Researcher: The site on this C-type lectin domain-containing protein from Myida is largely polar, with many acidic side chains, a few basic ones and some exposed aromatic rings. How does a small helical binder compete with water for such a surface?

The target sequence is: MSRHSVLTFLVSLGLASCAGARCPDGFLTHGEKCYHFSHDTETYSGARAICSEDLGNGYLVEIDSMEENNFLAGEAKRLNQYYRIGLNDLAEEGQWVWSHSLRHAEFTKWTPGEPDNWTNDENCAQLRPDGDWNDIPCSQLKNYICETDASQEPRPVG

The starting minibinder is: MDEPLERLLRIIEALIERLQRLKIWADRRGLKPLAKFVDFIKDPLNGLEYQVFVEIAFRHQHRSERQRRRVYREYKARQQ

In silico complex, binder last:
């Protein structure tokens, strides 16, 4: 970054130099989002409550792109772990929506043949270490991923 | 601290870890019935792990479920 002239110009336009994403302790930063990969297991409702009440005022992760999925899957593979995500069809079978935004899922990464509702009560979803998704019972105890938006406050240039 | 309960907790955790490895192995081979069976076994063990931990950590103390969950999460995080 060039010295005084560039900084003065950016301040005149109301821009700080470079905004850094800020995440709560224990969260991983990726893009404009923060992610917490749990070390414990919970049901769907338990995980939602923990994300919102105790972990960054967040929510179960919502995966909207292949790029986002690849980041999360890389961590799941590194940890050899399955993670509950915010996707569910609790309101209407076969209509998969995200738990926080309530949007229908447009991007999906189902394993071929999924969702199959194997036990007739698989209304929730998990991210597998291989990066694909499959449906699971909402009552099943699984590790989970919480998401929250990163702080967008500019950082002072030292 | 009750040594028998602490030993039980370690046994439960070891079983869960071995079942996790089996689940990953089964998924890699496309053995879906086996992977689902493993989950069927792991689920009650995860619940039991929490219950045994709570008994060790809070023996006869009144704590809210939120507080118990918070302490349990911290315990699990320290195992990493």
């Amino acid at each position: 970054m060039s010295r005084h002239s560039v900084l003065t110009f950016l301040v005149s336009l109301g821009l700080a130099s470079c905004a850094g994403a800020r995440c709560p302790d224990g969260f991983l930063t990726h893009g404009e989002k923060c992610y917490h990969f749990s070390h414990d297991t919970e049901t769907y409702s338990g995980a939602r409550a923990i994300c919102s009440e105790d972990l960054g005022n967040g929510y179960l992760v919502e995966i909207d792109s292949m790029e986002e999925n690849n980041f999360l899957a890389g961590e799941a593979k590194r940890l050899n772990q399955y993670y509950r995500i915010g996707l569910n069809d609790l309101a209407e079978e076969g209509q998969w929506v995200w738990s926080h935004s309530l949007r229908h899922a447009e991007f999906t990464k189902w394993t071929p043949g999924e969702p199959d509702n194997w036990t007739n009560d698989e209304n929730c979803a998990q991210l597998r270490p291989d990066g694909d998704w499959n449906d699971i019972p909402c009552s099943q105890l699984k590790n989970y991923i919480c998401e929250t938006d990163a702080s967008q406050e500019p950082r002072p240039v030292g | 601290m009750d040594e028998p309960l602490e030993r039980l907790l370690r046994i439960i955790e070891a079983l869960i870890e071995r079942l996790q490895r089996l689940k990953i192995w089964a998924d890699r081979r496309g053995l879906k019935p086996l992977a689902k069976f493993v989950d069927f076994i792991k689920d009650p063990l995860n619940g039991l792990e929490y219950q045994v931990f709570v008994e060790i950590a809070f023996r006869h103390q009144h704590r809210s479920e939120r507080q118990r969950r918070r302490v349990y999460r911290e315990y699990k995080a320290r195992q990493q």

Modeller: It has to balance charge pairing, hydrogen bonding and packing. All the structures and outcomes here are model predictions, untested by experiment. Each mutant is compared with the working design, the best binder up to that point.

Researcher: The first mutant has leucine in place of Asp27, histidine in place of Lys32 and glutamine in place of Arg73. On the target, Asp27 touches Tyr82 and Arg128, Lys32 pairs with Glu114 and Asp116, and Arg73 pairs with Asp54. What happens?

Modeller: The modelled interface deteriorates sharply, leaving no reliable binding mode. Losing charges that complement the target is a plausible cause, but the swaps cannot be separated.

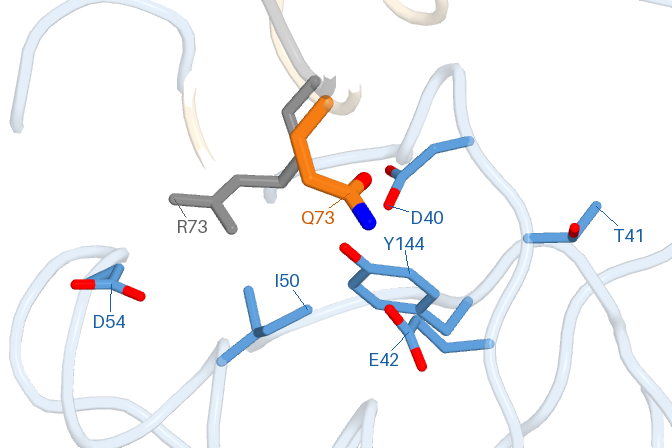
Glutamine in place of Arg73, overlaid on the earlier pose near target Asp40, Ile50 and Asp54, with the old side chain gray, the new one orange and target residues blue. In every panel, a dashed line is a polar contact in that particular model; the text follows the consensus of the predictions, so the two can differ.

Researcher: What about asparagine in place of Tyr72, which rests against target Asp40?

Modeller: That is far inferior by the score, and the binder's placement becomes uncertain. Asparagine may be too small to supply the ring's packing, against the target or within the binder.

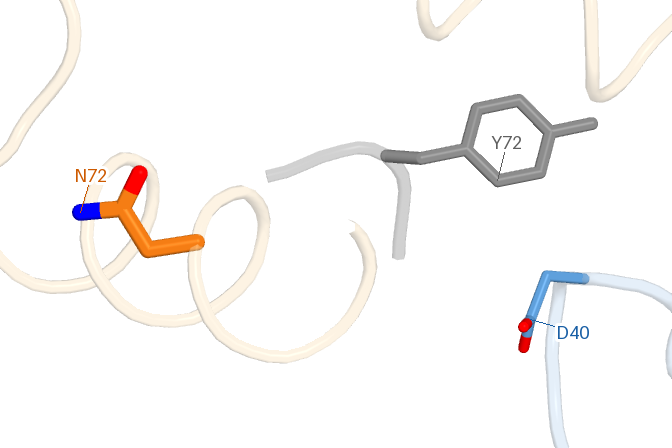
Asparagine in place of Tyr72, overlaid on the earlier pose beside target Asp40.

Researcher: Take glutamine in place of Asp39 and asparagine in place of Arg73. Asp39 forms a salt bridge with target Lys142, while Arg73 lies against target Asp40, Ile50 and Asp54.

Modeller: There is a large deterioration, with no dependable pose. Neutral amides cannot form salt bridges, so either loss could be responsible.

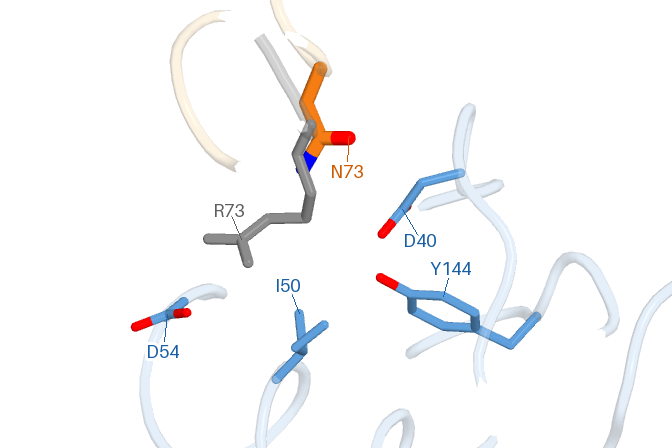
Asparagine in place of Arg73, with target Asp40, Ile50 and Asp54.

Researcher: And glutamate in place of Lys36, with asparagine in place of Gln80? Lys36 contacts the target's Trp118, Glu122 and Asp135 backbone, and Gln80 touches its His39.

Modeller: The modelled interface deteriorates badly, and no clear arrangement emerges. Glutamate would probably be repelled by that acidic patch, though the other swap may contribute.

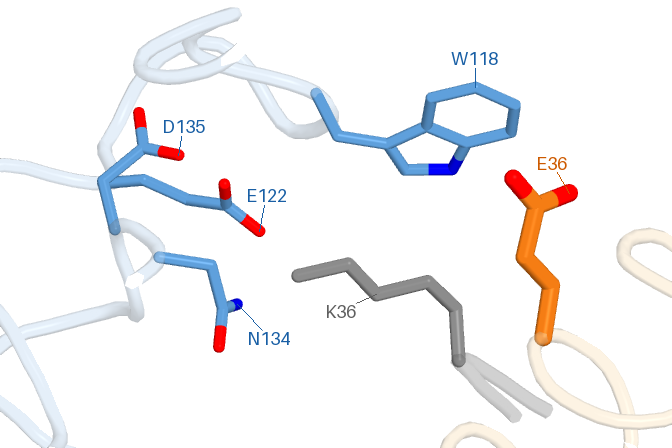
Glutamate in place of Lys36, overlaid on the earlier pose near target Trp118, Glu122 and Asp135.

Researcher: Consider arginine in place of Lys23 and serine in place of Asp43. Lys23 lies on target Tyr82, close to target Lys142. Asp43 touches target Gln140 and Leu141, hydrogen-bonding to the latter's backbone.

Modeller: The modelled interface improves, and this becomes the working design. Arg23 keeps both the packing and the like-charged neighbour. Ser43 keeps the backbone bond with less packing, perhaps sparing the cost of stripping water from a carboxylate. The contacts don't settle which swap helps.

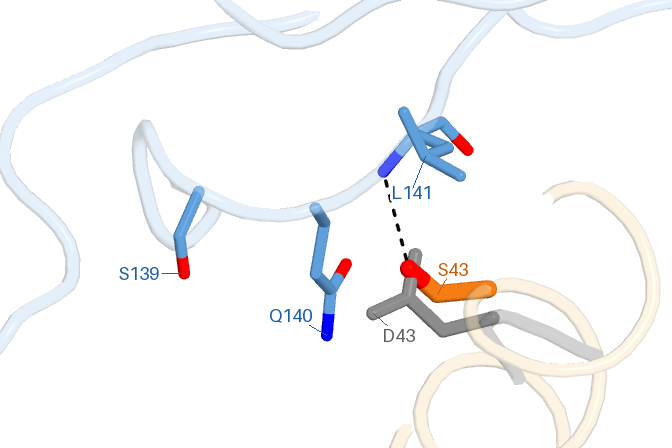
Serine in place of Asp43, beside target Gln140 and Leu141.

Researcher: How does leucine in place of Asn46 fare? The asparagine sits against target Thr41 and Leu141.

Modeller: It is much inferior by the score, with no trustworthy pose. A neighbouring leucine evidently doesn't make this a hydrophobic pocket, and the spot may need a compact polar group.

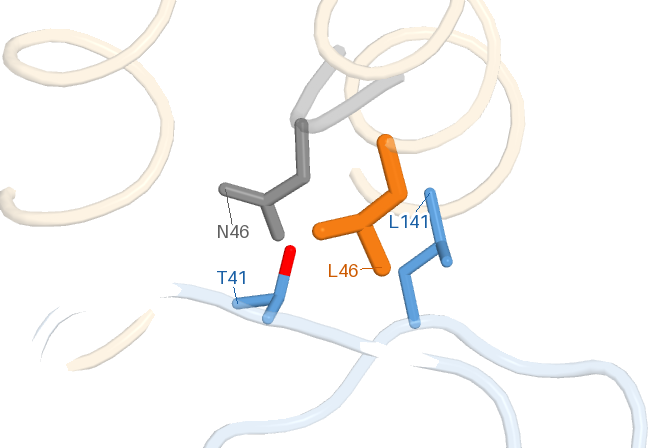
Leucine in place of Asn46, overlaid on the earlier pose near target Thr41 and Leu141.

Researcher: Next come serine in place of Gln20, glutamate in place of Arg73 and serine in place of Ala77. On the target, Gln20 hydrogen-bonds to Asn80 and Gln81, Arg73 pairs with Asp54, and Ala77 touches His39.

Modeller: The modelled interface deteriorates severely and loses its defined geometry. Glu73 would face the target's Asp40 and Asp54, making repulsion a likely contributor.

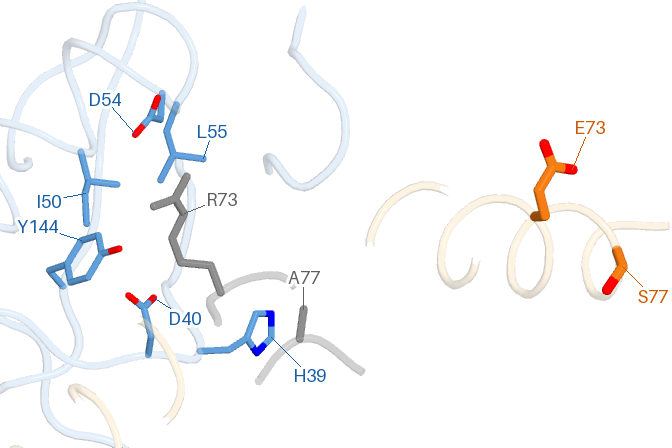
Glutamate in place of Arg73 and serine in place of Ala77, overlaid on the earlier pose near target His39, Asp40 and Asp54.

Researcher: What of valine in place of Phe40, isoleucine in place of Arg66 and glutamate in place of Arg73? Phe40 only grazes target Gln140, and both arginines pair with target Asp54.

Modeller: This mutant is far inferior by the score and cannot be placed with confidence. Asp54 would lose its positive partners and gain a negative neighbour, which may explain it.

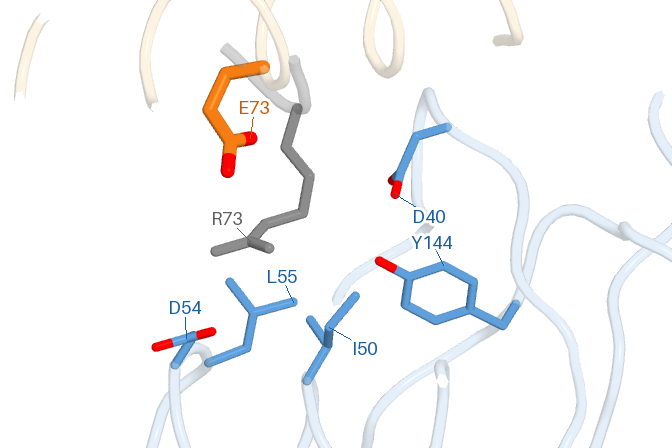
Glutamate in place of Arg73, overlaid on the earlier pose near target Asp40, Ile50 and Asp54.

Researcher: Suppose we have glutamate in place of Arg23, which lies on target Tyr82 near target Lys142.

Modeller: The result is superior by the score, so Glu23 joins the working design. It still packs on Tyr82, and removing the repulsion with Lys142 probably helps. The binder's Asp39 gains hydrogen bonds to target Gln140, although its Lys42 now approaches Lys142 and its Lys32 and Pro33 slip off target Trp118.

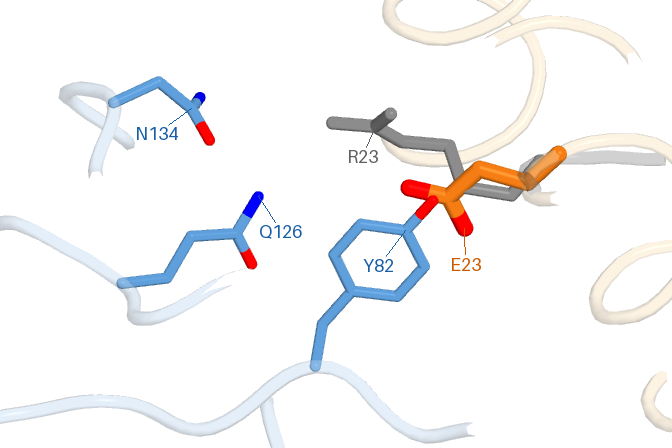
Glutamate in place of Arg23, with target Tyr82, Gln126 and Asn134.

Researcher: What follows from methionine in place of Tyr72 and serine in place of Arg73? Both original residues touch target Asp40, and the arginine also reaches target Ile50 and Asp54.

Modeller: The modelled interface deteriorates greatly, without a credible pose. Losing the ring, the long positive side chain or both could account for it.

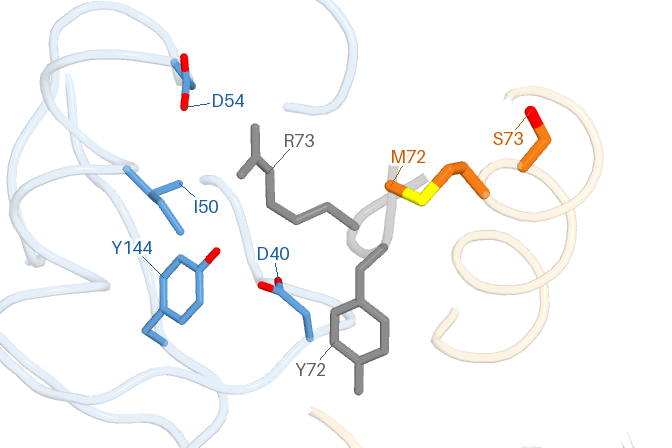
Methionine in place of Tyr72 and serine in place of Arg73, overlaid on the earlier pose near target Asp40, Ile50 and Asp54.

Researcher: Another mutant has serine in place of Phe40, isoleucine in place of Asn46 and lysine in place of Tyr72. Those residues respectively skim the target's Gln140, touch its Thr41 and Leu141, and rest on its Asp40.

Modeller: By the score it is far inferior, and its position is unresolved. That fits the earlier sensitivity at 46 and 72, without isolating either.

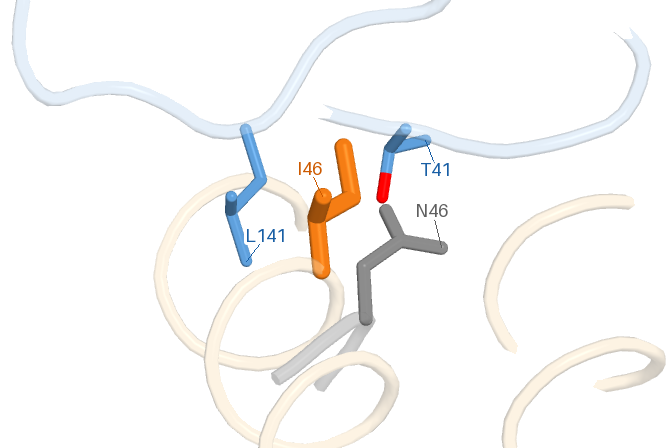
Isoleucine in place of Asn46, overlaid on the earlier pose near target Thr41 and Leu141.

Researcher: And alanine in place of Arg63, a loop residue with no persistent target contact?

Modeller: The modelled interface is essentially unchanged, so Arg63 stays. Alanine makes no lasting contact either, suggesting that this side chain matters little.

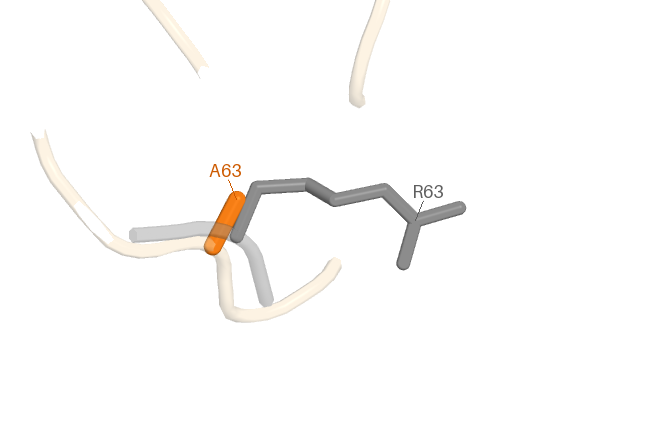
Alanine in place of Arg63, with no target residue close enough to draw.

Researcher: How about lysine in place of Tyr72 and histidine in place of Ala77, which touch target Asp40 and His39 respectively?

Modeller: A steep deterioration follows, with no convincing pose. Lysine could in principle pair with Asp40, but the ring's shape may matter more, or histidine may crowd His39.

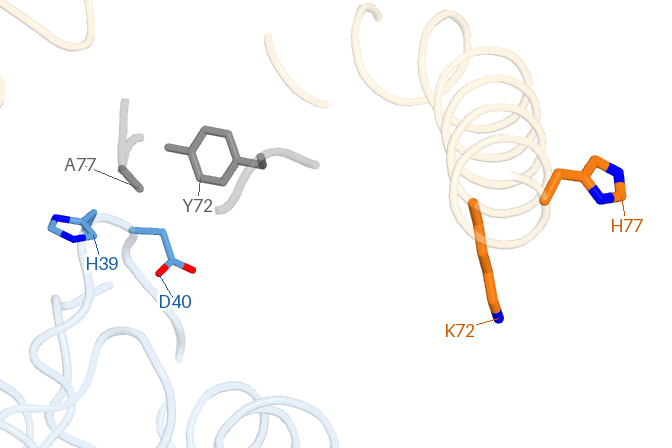
Lysine in place of Tyr72 and histidine in place of Ala77, overlaid on the earlier pose near target His39 and Asp40.

Researcher: Now take tyrosine in place of Ile24, tyrosine in place of Lys36 and threonine in place of Gln80. On the target, Ile24 touches Asn80 and Tyr82, and Gln80 touches His39. Lys36 lies on Trp118 and here pairs with Glu114, Asp116 and Glu122.

Modeller: It is inferior by the score and is not kept. Tyr24 trades Tyr82 for target Pro129, while Thr80 still touches His39. Tyr36 hydrogen-bonds to Glu114 and touches target Asn134, probably a poor exchange for the salt bridges, though its share is uncertain.

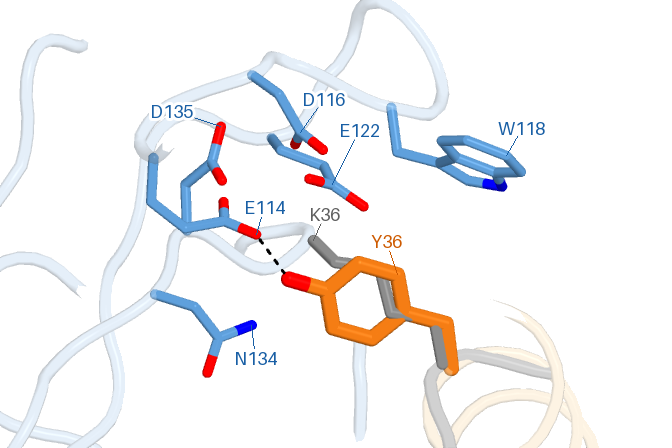
Tyrosine in place of Lys36, among target Glu114, Asp116, Trp118, Glu122 and Asn134.

Researcher: What about asparagine in place of Gln20, asparagine in place of Arg21 and lysine in place of Arg29? Gln20 hydrogen-bonds to target Gln81 and the Asn80 backbone, and neither arginine has a steady contact.

Modeller: The modelled interface improves, and all three swaps enter the working design. Asn20 keeps only the backbone bond, Asn21 adds a hydrogen bond to Asn80, and Lys29 stays uninvolved. The binder's Glu23 now pairs with target Lys142, and Glu23 and Ile24 gain backbone hydrogen bonds to target Tyr82, although Asp39 loses a bond to target Gln140. The first helix may sit more snugly, but no single swap can be credited.

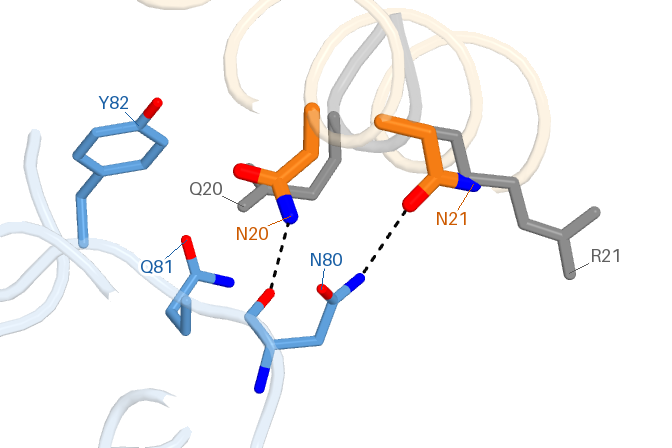
Asparagines in place of Gln20 and Arg21, beside target Asn80, Gln81 and Tyr82.

Researcher: And tyrosine in place of Asp39, which pairs with target Lys142 and makes a backbone hydrogen bond to target Gln140?

Modeller: The modelled interface deteriorates heavily. Tyrosine still touches Gln140 but loses both interactions, and the binder's Ile24, Lys32 and Lys36 lose contacts too. The acid seems to anchor this region in a way that bulk cannot.

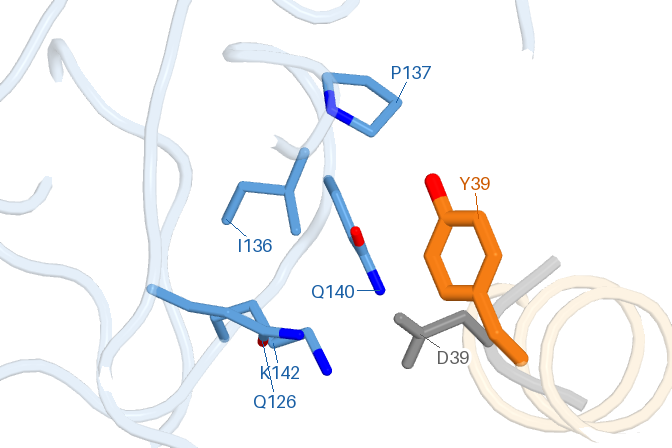
Tyrosine in place of Asp39, near target Gln140 and Lys142.

Researcher: What does valine in place of Ala57 do? The alanine has no regular contact with the target.

Modeller: The two are about level by the score, and Ala57 remains. Valine also stays clear of the target, which probably explains the indifference.

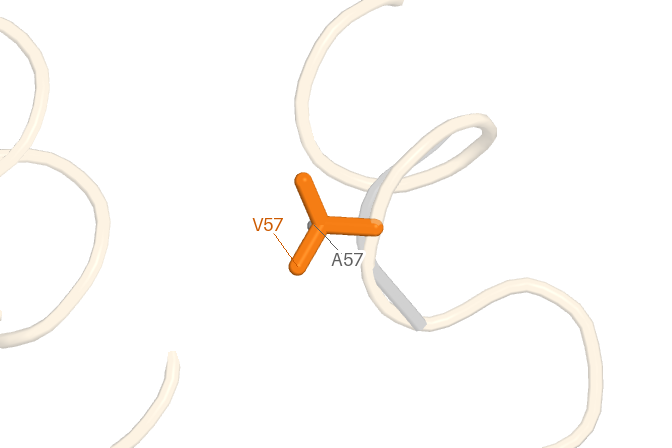
Valine in place of Ala57, with no target residue near enough to show.

Researcher: And alanine in place of Phe40, which just brushes target Gln140?

Modeller: The modelled interface holds about steady, so Phe40 is retained. Alanine brushes Gln140 too, while the binder's Asp39 regains a hydrogen bond there and Glu23 loses its salt bridge. The ring appears dispensable for the predicted binding.

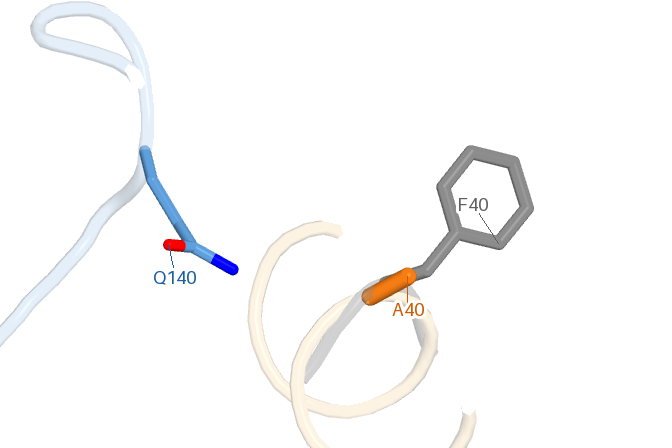
Alanine in place of Phe40, beside target Gln140.

Researcher: Which design comes out best overall?

Modeller: The one carrying Asn20, Asn21, Glu23, Lys29 and Ser43. It is far superior to the start by the score, with a confidently predicted interface.

Its sequence is: MDEPLERLLRIIEALIERLNNLEIWADRKGLKPLAKFVDFIKSPLNGLEYQVFVEIAFRHQHRSERQRRRVYREYKARQQ

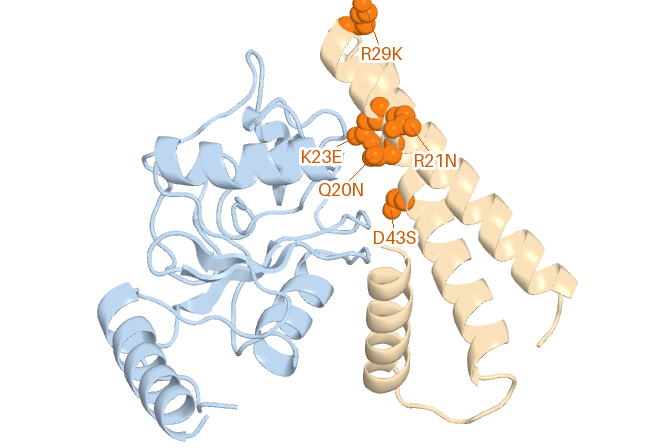
The final complex, with the target pale blue, the binder pale orange and side chains that differ from the start as orange spheres.

Researcher: So what does this target want from a binder?

Modeller: The predictions favor charges matched patch by patch. Near the target's Lys142 they favor acids at binder positions 23 and 39, with Asp27 facing its Arg128. They favor lysines at 32 and 36 for the acidic patch around target Trp118, and arginines at 66 and 73 for target Asp54, although the evidence for 27 and these basic positions comes only from combined swaps.

They also favor Tyr72 against target Asp40 and Asn46 beside target Thr41 and Leu141. Short hydrogen-bonding side chains at 20, 21 and 43 appear in the improved mutants, while 40, 57 and 63 tolerate the swaps tried. They argue against a positive charge at 23, acids at 36 or 73, a bulky ring at 39, branched hydrophobic residues at 46, and giving up the ring at 72.